Interviewer: What is the starting design, and how does it sit on its target, a bacteriocin immunity protein from Lactobacillus?

The target sequence is: MKRCDVERDENRMVSSKEKLQQVLMDLQKECADDRDTTALIDNALDDLKHNVDLDKVIFRLNQNISNYSLAHNFKLSPALTKLQIMLRENPNKWTDAGLTGSI

The starting nanobody is: QVQLQESGGGLVQAGGSLRLSCAASGFIDSFDDIGWYRQAPGKEREFVAAIVSGDRLVYADSVKGRFTISRDNAKNTVYLQMNSLKPEDTAVYYCAAMRLAGGGSYSYWGQGTQVTVSS

Modelled complex:
Amino acid sequence: MKRCDVERDENRMVSSKEKLQQVLMDLQKECADDRDTTALIDNALDDLKHNVDLDKVIFRLNQNISNYSLAHNFKLSPALTKLQIMLRENPNKWTDAGLTGSI
Amino acid sequence: QVQLQESGGGLVQAGGSLRLSCAASGFIDSFDDIGWYRQAPGKEREFVAAIVSGDRLVYADSVKGRFTISRDNAKNTVYLQMNSLKPEDTAVYYCAAMRLAGGGSYSYWGQGTQVTVSS
């Protein structure tokens, strides 16, 4: 079985965790030459693999993106810029719809 | 164009206090991050303190417990209260901000204000 097939059958709803995981995996390919960005993304993927609560993963991502920006003179890498924009624009999207605390 | 203007720098004795101000020409709460960096002669610019998204306050380890960042949205100003100053705090202090817009990340910098701490 080859790993070239990235598209799954889209006949099921994709959870917020699966959406975030796919976004992180896609961004991982864009940042191969930026070790700080790669480490940030890898840590978040590792959290998801170990079933860390999605709210905690997103909280840690926001903290780590801010820390990256602060350490790089208020600059983000292109991958982290995309990620932060996605997290900012749809904050309730990542809390698994209607559960609570997203207000 | 966004402009940031620092004030409040000066000469102070070790153990003293100063309060820096950063006035913005746009609304201060429109930035995703805003804060302070400093650069001593012959050294790289280093982070000092910031207010980041979600109104979270972040400090460099070297200033924790001595410096306090705050903002006043009505006055469109960010402050850095610096207490228990040490000679190693001597630097040009820069106000800086970051905004996400149009799919990009944009940073803005003031011209800097000198802080000199004498022993």

Designer: Nothing here has been measured, and the structures and binding effects all come from a model. Residues are numbered sequentially along each chain, without an antibody scheme.

The nanobody gathers around two hydrophobic target residues, Leu70 on a helix and Phe74 in a loop. The binder's Phe47, Val52 and Val58 cover Leu70, its Asp33, Ala96, Met98 and Ser107 surround Phe74, and its framework Tyr37 touches both. Binder Asp32 forms a salt bridge with target Arg88, while binder Leu100 rests against target Gln84 and Ile85.

Interviewer: The first round pairs F31L in CDR1 with V52M in CDR2. What happens?

Designer: The pair is predicted to boost binding, and both mutations are kept. Position 31 has no stable target contact with either side chain. Met52 lies against the target's Ser66 and Leu70, as valine does, and binder Arg56 gains a hydrogen bond to Ser66. That bond may help, but neither mutation can be credited alone.

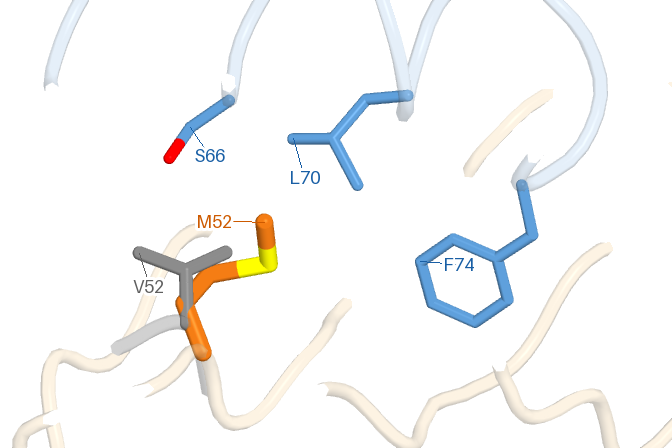
V52M beside target Ser66, Leu70 and Phe74, with the old side chain gray, the new one orange and target residues blue. The close-ups each come from a single predicted structure, whose polar contacts are dashed; the text goes by what most predictions agree on, which may be fewer bonds.

Interviewer: What about L100V in CDR3?

Designer: Predicted binding is essentially unchanged, so leucine stays. In the best design so far it touches the target's Leu76 and Gln84, whereas valine touches Ile85. One modest contact patch seems to substitute for another.

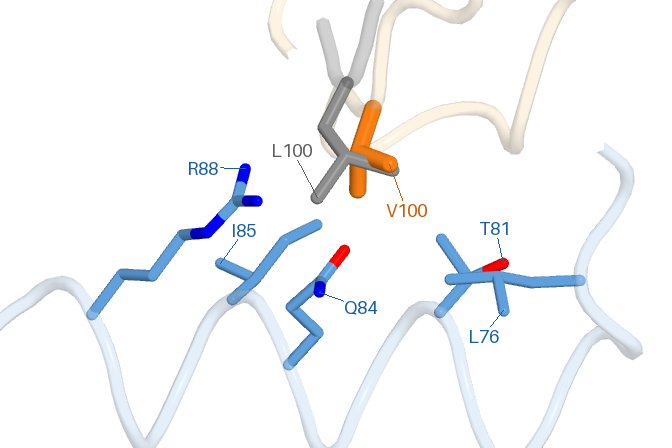
L100V with target Leu76, Thr81, Gln84, Ile85 and Arg88.

Interviewer: And D33L in CDR1?

Designer: That is predicted to diminish binding sharply, and it is dropped. Asp33 sits against target Phe74, but with leucine the nanobody has no reliable placement. Although leucine might seem a natural partner for an aromatic ring, the position may need a small polar or charged group.

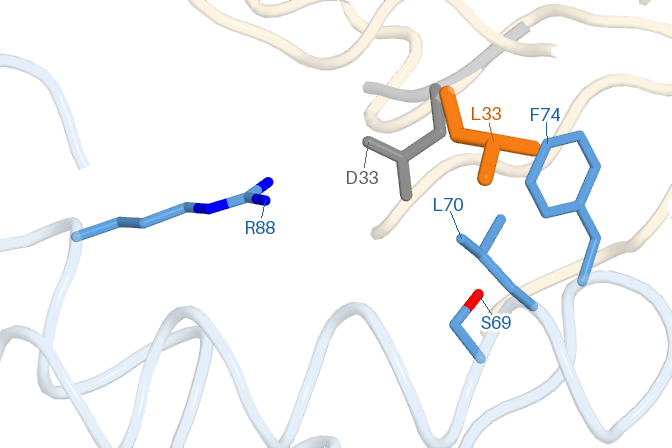
D33L overlaid on the earlier pose, with target Ser69, Leu70, Phe74 and Arg88.

Interviewer: How does D33V fare together with S105Q in CDR3?

Designer: The combination is predicted to diminish binding greatly, so neither is kept. Val33 still touches target Phe74. Gln105 trades serine's contact with target Thr81 for contacts with Lys75 and Leu76, including a hydrogen bond to the Leu76 backbone. Losing the aspartate is a plausible cause, given the previous round, but the two effects cannot be separated.

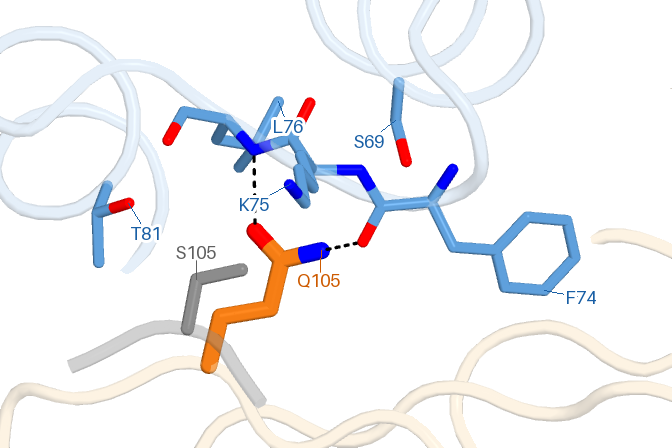
S105Q with target Ser69, Phe74, Lys75, Leu76 and Thr81.

Interviewer: What does A96G do, at the base of CDR3?

Designer: It leaves modelled binding about level, and alanine remains. Removing the methyl group all but ends this position's contact with target Phe74. However, binder Trp109 now reaches that ring and binder Asp33 gains a salt bridge with target Arg88, which may compensate.

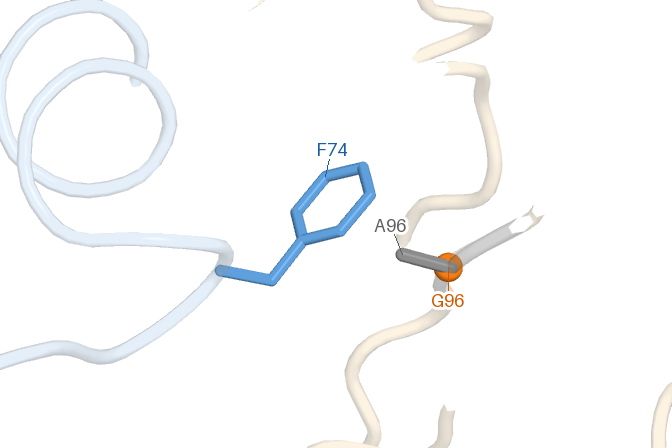
A96G beside target Phe74.

Interviewer: What comes of S105R?

Designer: It is predicted to boost binding and joins the best design so far. Serine touches only target Thr81. Arginine keeps that contact, leans on the target's Leu76, and hydrogen bonds to its Ser69, Gln84 and Phe74 backbone. A long side chain ending in several hydrogen bond donors seems well suited to these scattered acceptors. Meanwhile, the salt bridge to target Arg88 passes from binder Asp32 to Asp33. Binder Tyr37 picks up contact with target Leu70, and binder Met98 loses touch with Leu76.

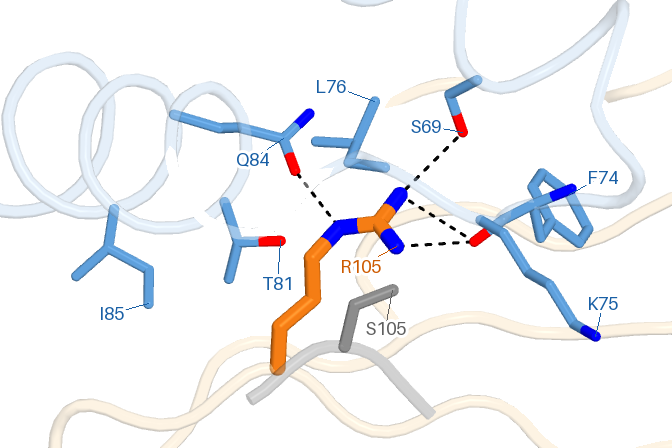
S105R with target Ser69, Phe74, Leu76, Thr81 and Gln84.

Interviewer: With that in place, what about A96L?

Designer: Leucine is predicted to diminish binding, so it is set aside. It keeps alanine's contact with target Phe74 and adds Asn73, while binder Ser107 gains a hydrogen bond to the Phe74 backbone. Those gains do not explain the decline, though the extra bulk may crowd the ring.

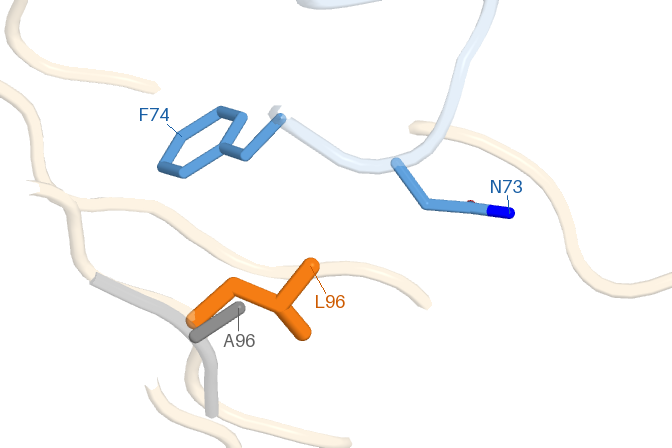
A96L beside target Asn73 and Phe74.

Interviewer: And M98L, further along CDR3?

Designer: No real change in binding is predicted, and methionine stays. Both side chains rest against target Phe74, suggesting that either supplies enough hydrophobic surface.

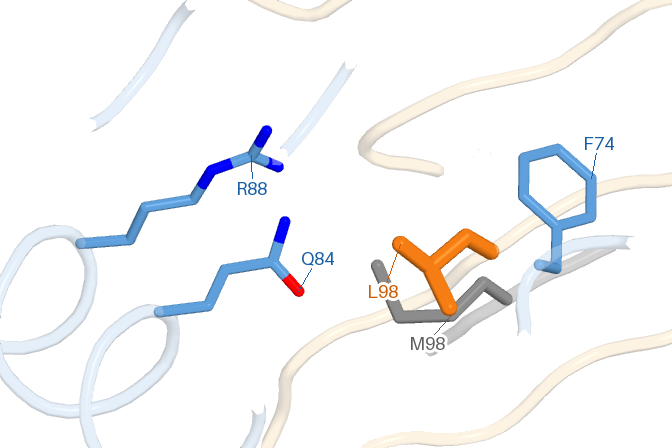
M98L with target Phe74, Gln84 and Arg88.

Interviewer: How does L100D turn out?

Designer: This mutation is predicted to diminish binding and is not kept. Leucine at this stage touches the target's Gln84 and Arg88. Aspartate forms a salt bridge with Arg88, but binder Asp33 loses its own, and binder Arg105 loses contact with target Thr81. The new charge may simply compete for a partner that is already engaged.

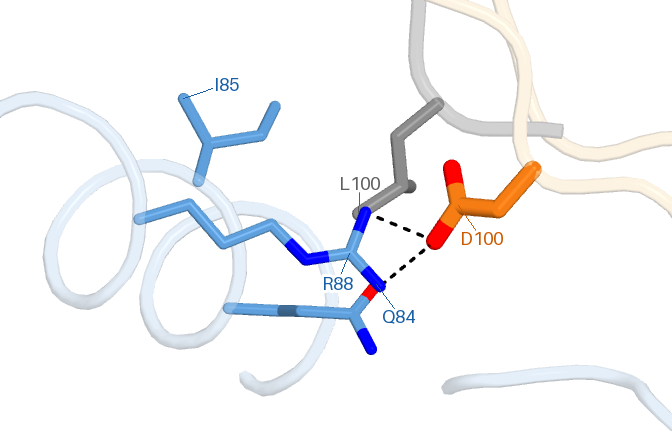
L100D with target Gln84, Ile85 and Arg88.

Interviewer: What if M52V comes with R105E?

Designer: Together they are predicted to diminish binding severely, and the pair is rejected. Val52 keeps target Leu70 but lets go of Ser66. Glu105 replaces arginine's whole network with a hydrogen bond to target Thr81, while binder Asp32 regains its salt bridge to target Arg88. A charged glutamate cannot donate hydrogen bonds as arginine does, which makes it the likelier cause, though this round does not isolate it.

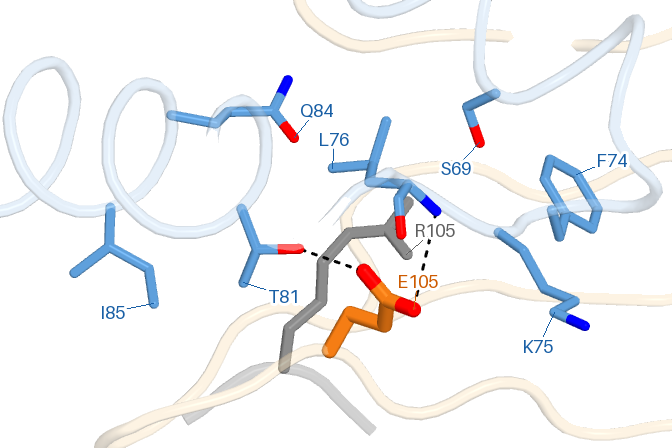
R105E with target Ser69, Phe74, Leu76, Thr81 and Gln84.

Interviewer: What about G35W, at the end of CDR1?

Designer: Tryptophan is predicted to diminish binding drastically, so glycine stays. Gly35 only grazes target Phe74, and the variant yields no trustworthy arrangement of the complex. Glycine's value probably lies in the room it leaves for the target.

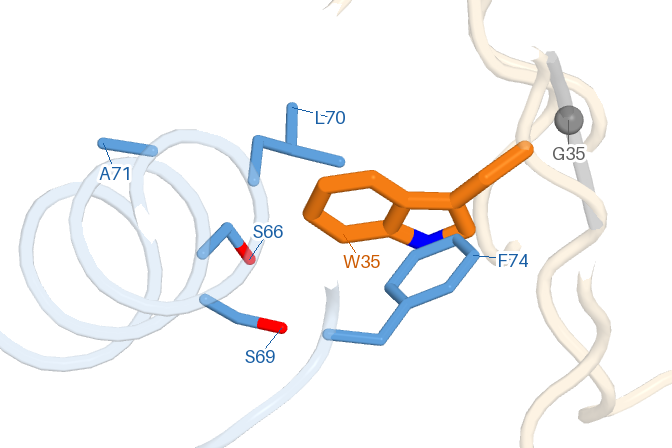
G35W overlaid on the earlier pose, with target Ser66, Ser69, Leu70, Ala71 and Phe74.

Interviewer: And A96W?

Designer: It too is predicted to diminish binding greatly and is discarded. Alanine fits against target Phe74, whereas tryptophan leaves the nanobody without a convincing position. With glycine tolerated and leucine unfavorable, the pattern suggests a size limit.

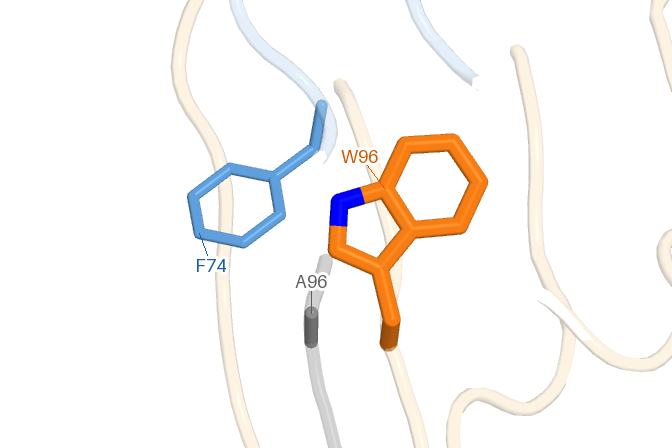
A96W beside target Phe74.

Interviewer: What does D32E do in CDR1?

Designer: Binding is expected to stay much the same, so aspartate is retained. Asp32 hardly reaches target Arg88, and the longer glutamate makes a salt bridge with it. But binder Tyr37 loses its close fit against target Leu70, as does binder Met98 against target Phe74, which may cancel the gain.

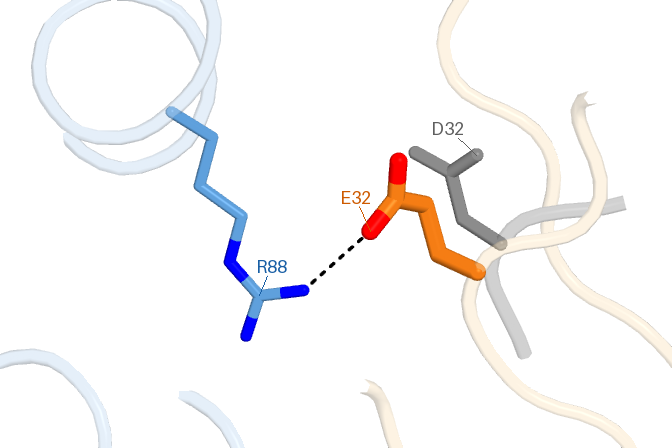
D32E beside target Arg88.

Interviewer: How about R105H?

Designer: Histidine is predicted to diminish binding steeply, and arginine stays. His105 touches the target's Lys75 and Leu76, but the hydrogen bonds to Ser69, Gln84 and the Phe74 backbone disappear, along with the Thr81 contact. The ring is probably too short to span those partners. Because this mutation comes alone, it directly supports arginine's importance.

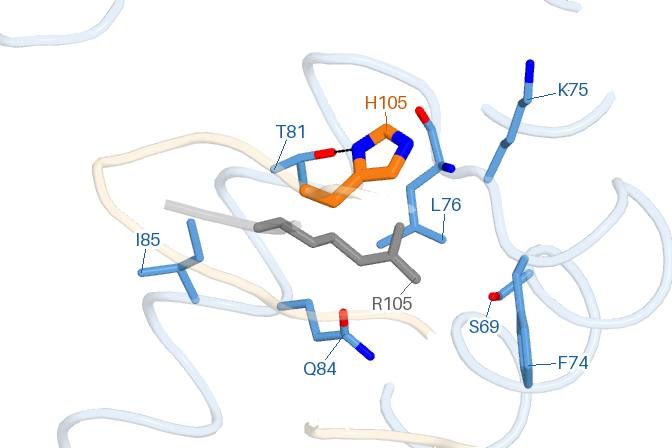
R105H with target Ser69, Phe74, Lys75, Leu76, Thr81 and Gln84.

Interviewer: And M52V by itself?

Designer: Restoring valine is predicted to boost binding, and this becomes the best design so far. Val52 gives up methionine's contact with target Ser66 but holds Leu70. Binder Ala50 now meets Leu70 too, and binder Ser53 hydrogen bonds to target Arg88, so the smaller residue may let CDR2 settle closer.

This points to R105E as the problem in the earlier pairing. It also raises the possibility that F31L drives the first round's gain, although methionine could behave differently before Arg105 is present.

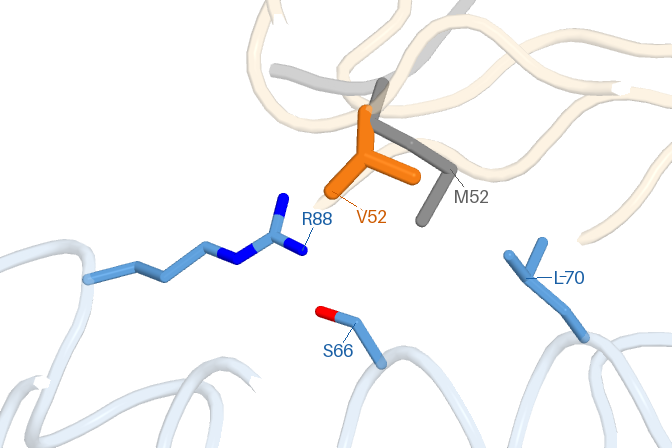
M52V with target Ser66, Leu70 and Arg88.

Interviewer: What happens with A96E and L100Y together?

Designer: They are predicted to diminish binding heavily, and neither carries forward. Beforehand, Ala96 touches target Phe74 and Leu100 touches target Ile85 and Arg88. Afterward, there is no dependable pose to inspect. A larger, charged residue beside Phe74 would fit the apparent size limit at position 96, but tyrosine may contribute too.

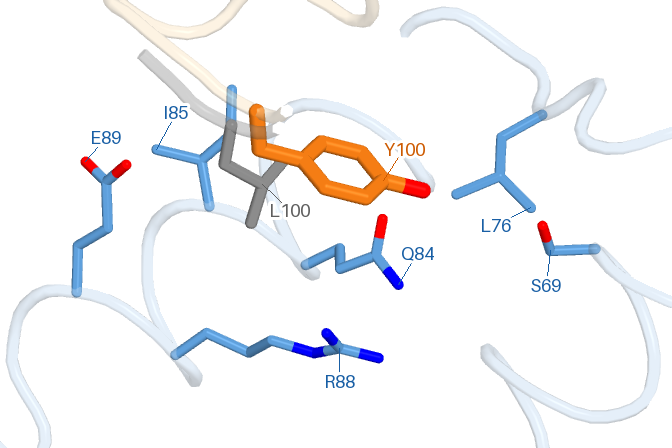
L100Y overlaid on the earlier pose, with target Ser69, Leu76, Gln84, Ile85, Arg88 and Glu89.

Interviewer: And G103A with R105L, both in CDR3?

Designer: This pair is predicted to diminish binding by a wide margin and is dropped. Gly103 only brushes target Ile85, and alanine finds no lasting contact. Leu105 retains target Leu76, but its side chain cannot make arginine's hydrogen bonds. Binder Ser53 also loses its bond to target Arg88. The missing polar network is the likely explanation, though replacing glycine could also restrict the loop.

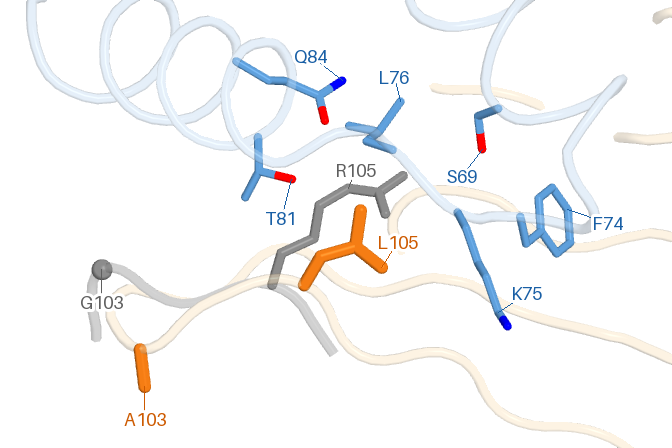
R105L and G103A with target Ser69, Phe74, Lys75, Leu76, Thr81 and Gln84.

Interviewer: What does D33E do?

Designer: It is predicted to diminish binding, so aspartate remains. Glutamate still touches target Phe74 and adds hydrogen bonds to the target's Ser66 and Ser69, but it gives up the Arg88 salt bridge, which passes to binder Asp32. Since the charge is the same, aspartate's shorter reach seems to place it better.

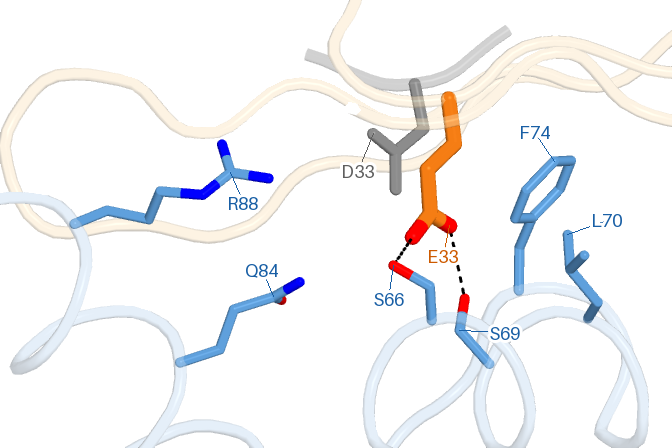
D33E with target Ser66, Ser69, Leu70, Phe74, Gln84 and Arg88.

Interviewer: How does M98L fare now that position 52 is valine?

Designer: Again, predicted binding holds roughly steady, and methionine is kept. Leucine preserves the contact with target Phe74, which binder Ser107 also reaches. Binder Leu100 shifts from target Ile85 to Gln84, and binder Ser53 loses its hydrogen bond to target Arg88. These changes appear to balance.

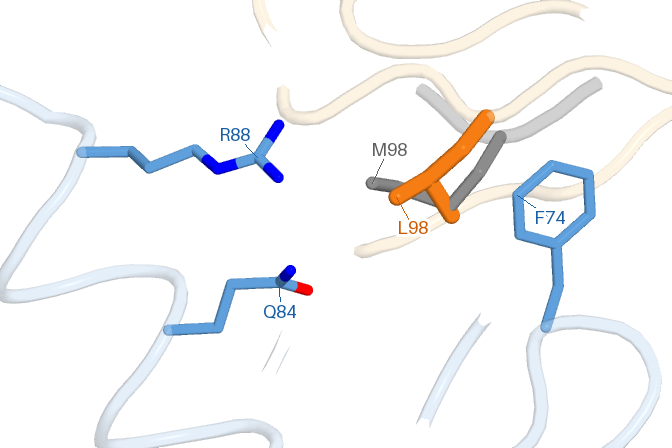
M98L with target Phe74, Gln84 and Arg88.

Interviewer: Which design comes out best overall?

Designer: The one carrying F31L and S105R, with position 52 back at valine. It is predicted to bind far better than the start, and its interface is modelled with confidence.

Its sequence is: QVQLQESGGGLVQAGGSLRLSCAASGFIDSLDDIGWYRQAPGKEREFVAAIVSGDRLVYADSVKGRFTISRDNAKNTVYLQMNSLKPEDTAVYYCAAMRLAGGGRYSYWGQGTQVTVSS

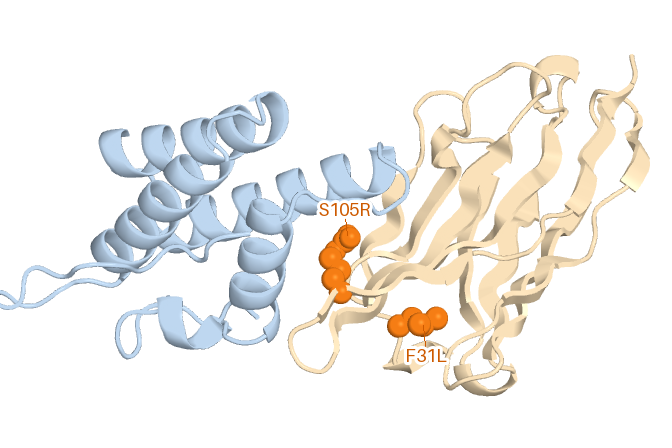
The final complex, with the target pale blue, the binder pale orange and the changed side chains, Leu31 and Arg105, as orange spheres.

Interviewer: So what does this target want from a binder?

Designer: The predictions favor a snug hydrophobic surface around the target's Leu70 and Phe74. The binder's Tyr37, Phe47, Ala50, Val52 and Val58 cover Leu70, with valine preferred to methionine at 52 once Arg105 is present. Around Phe74, they favor glycine at binder position 35, alanine or glycine at 96, and methionine or leucine at 98.

Two charged binder residues complete the fit. Arg105 links the target's Ser69, Gln84 and Phe74 backbone, while Asp33 lies against Phe74 and pairs with target Arg88. Binder position 32 accepts either acidic residue, and leucine and valine fare alike at 100.

The predictions argue against bulk at binder positions 35 and 96, aspartate at 100, and replacing Asp33 or Arg105. A new hydrogen bond or salt bridge is no assurance of better predicted binding when it displaces an existing contact.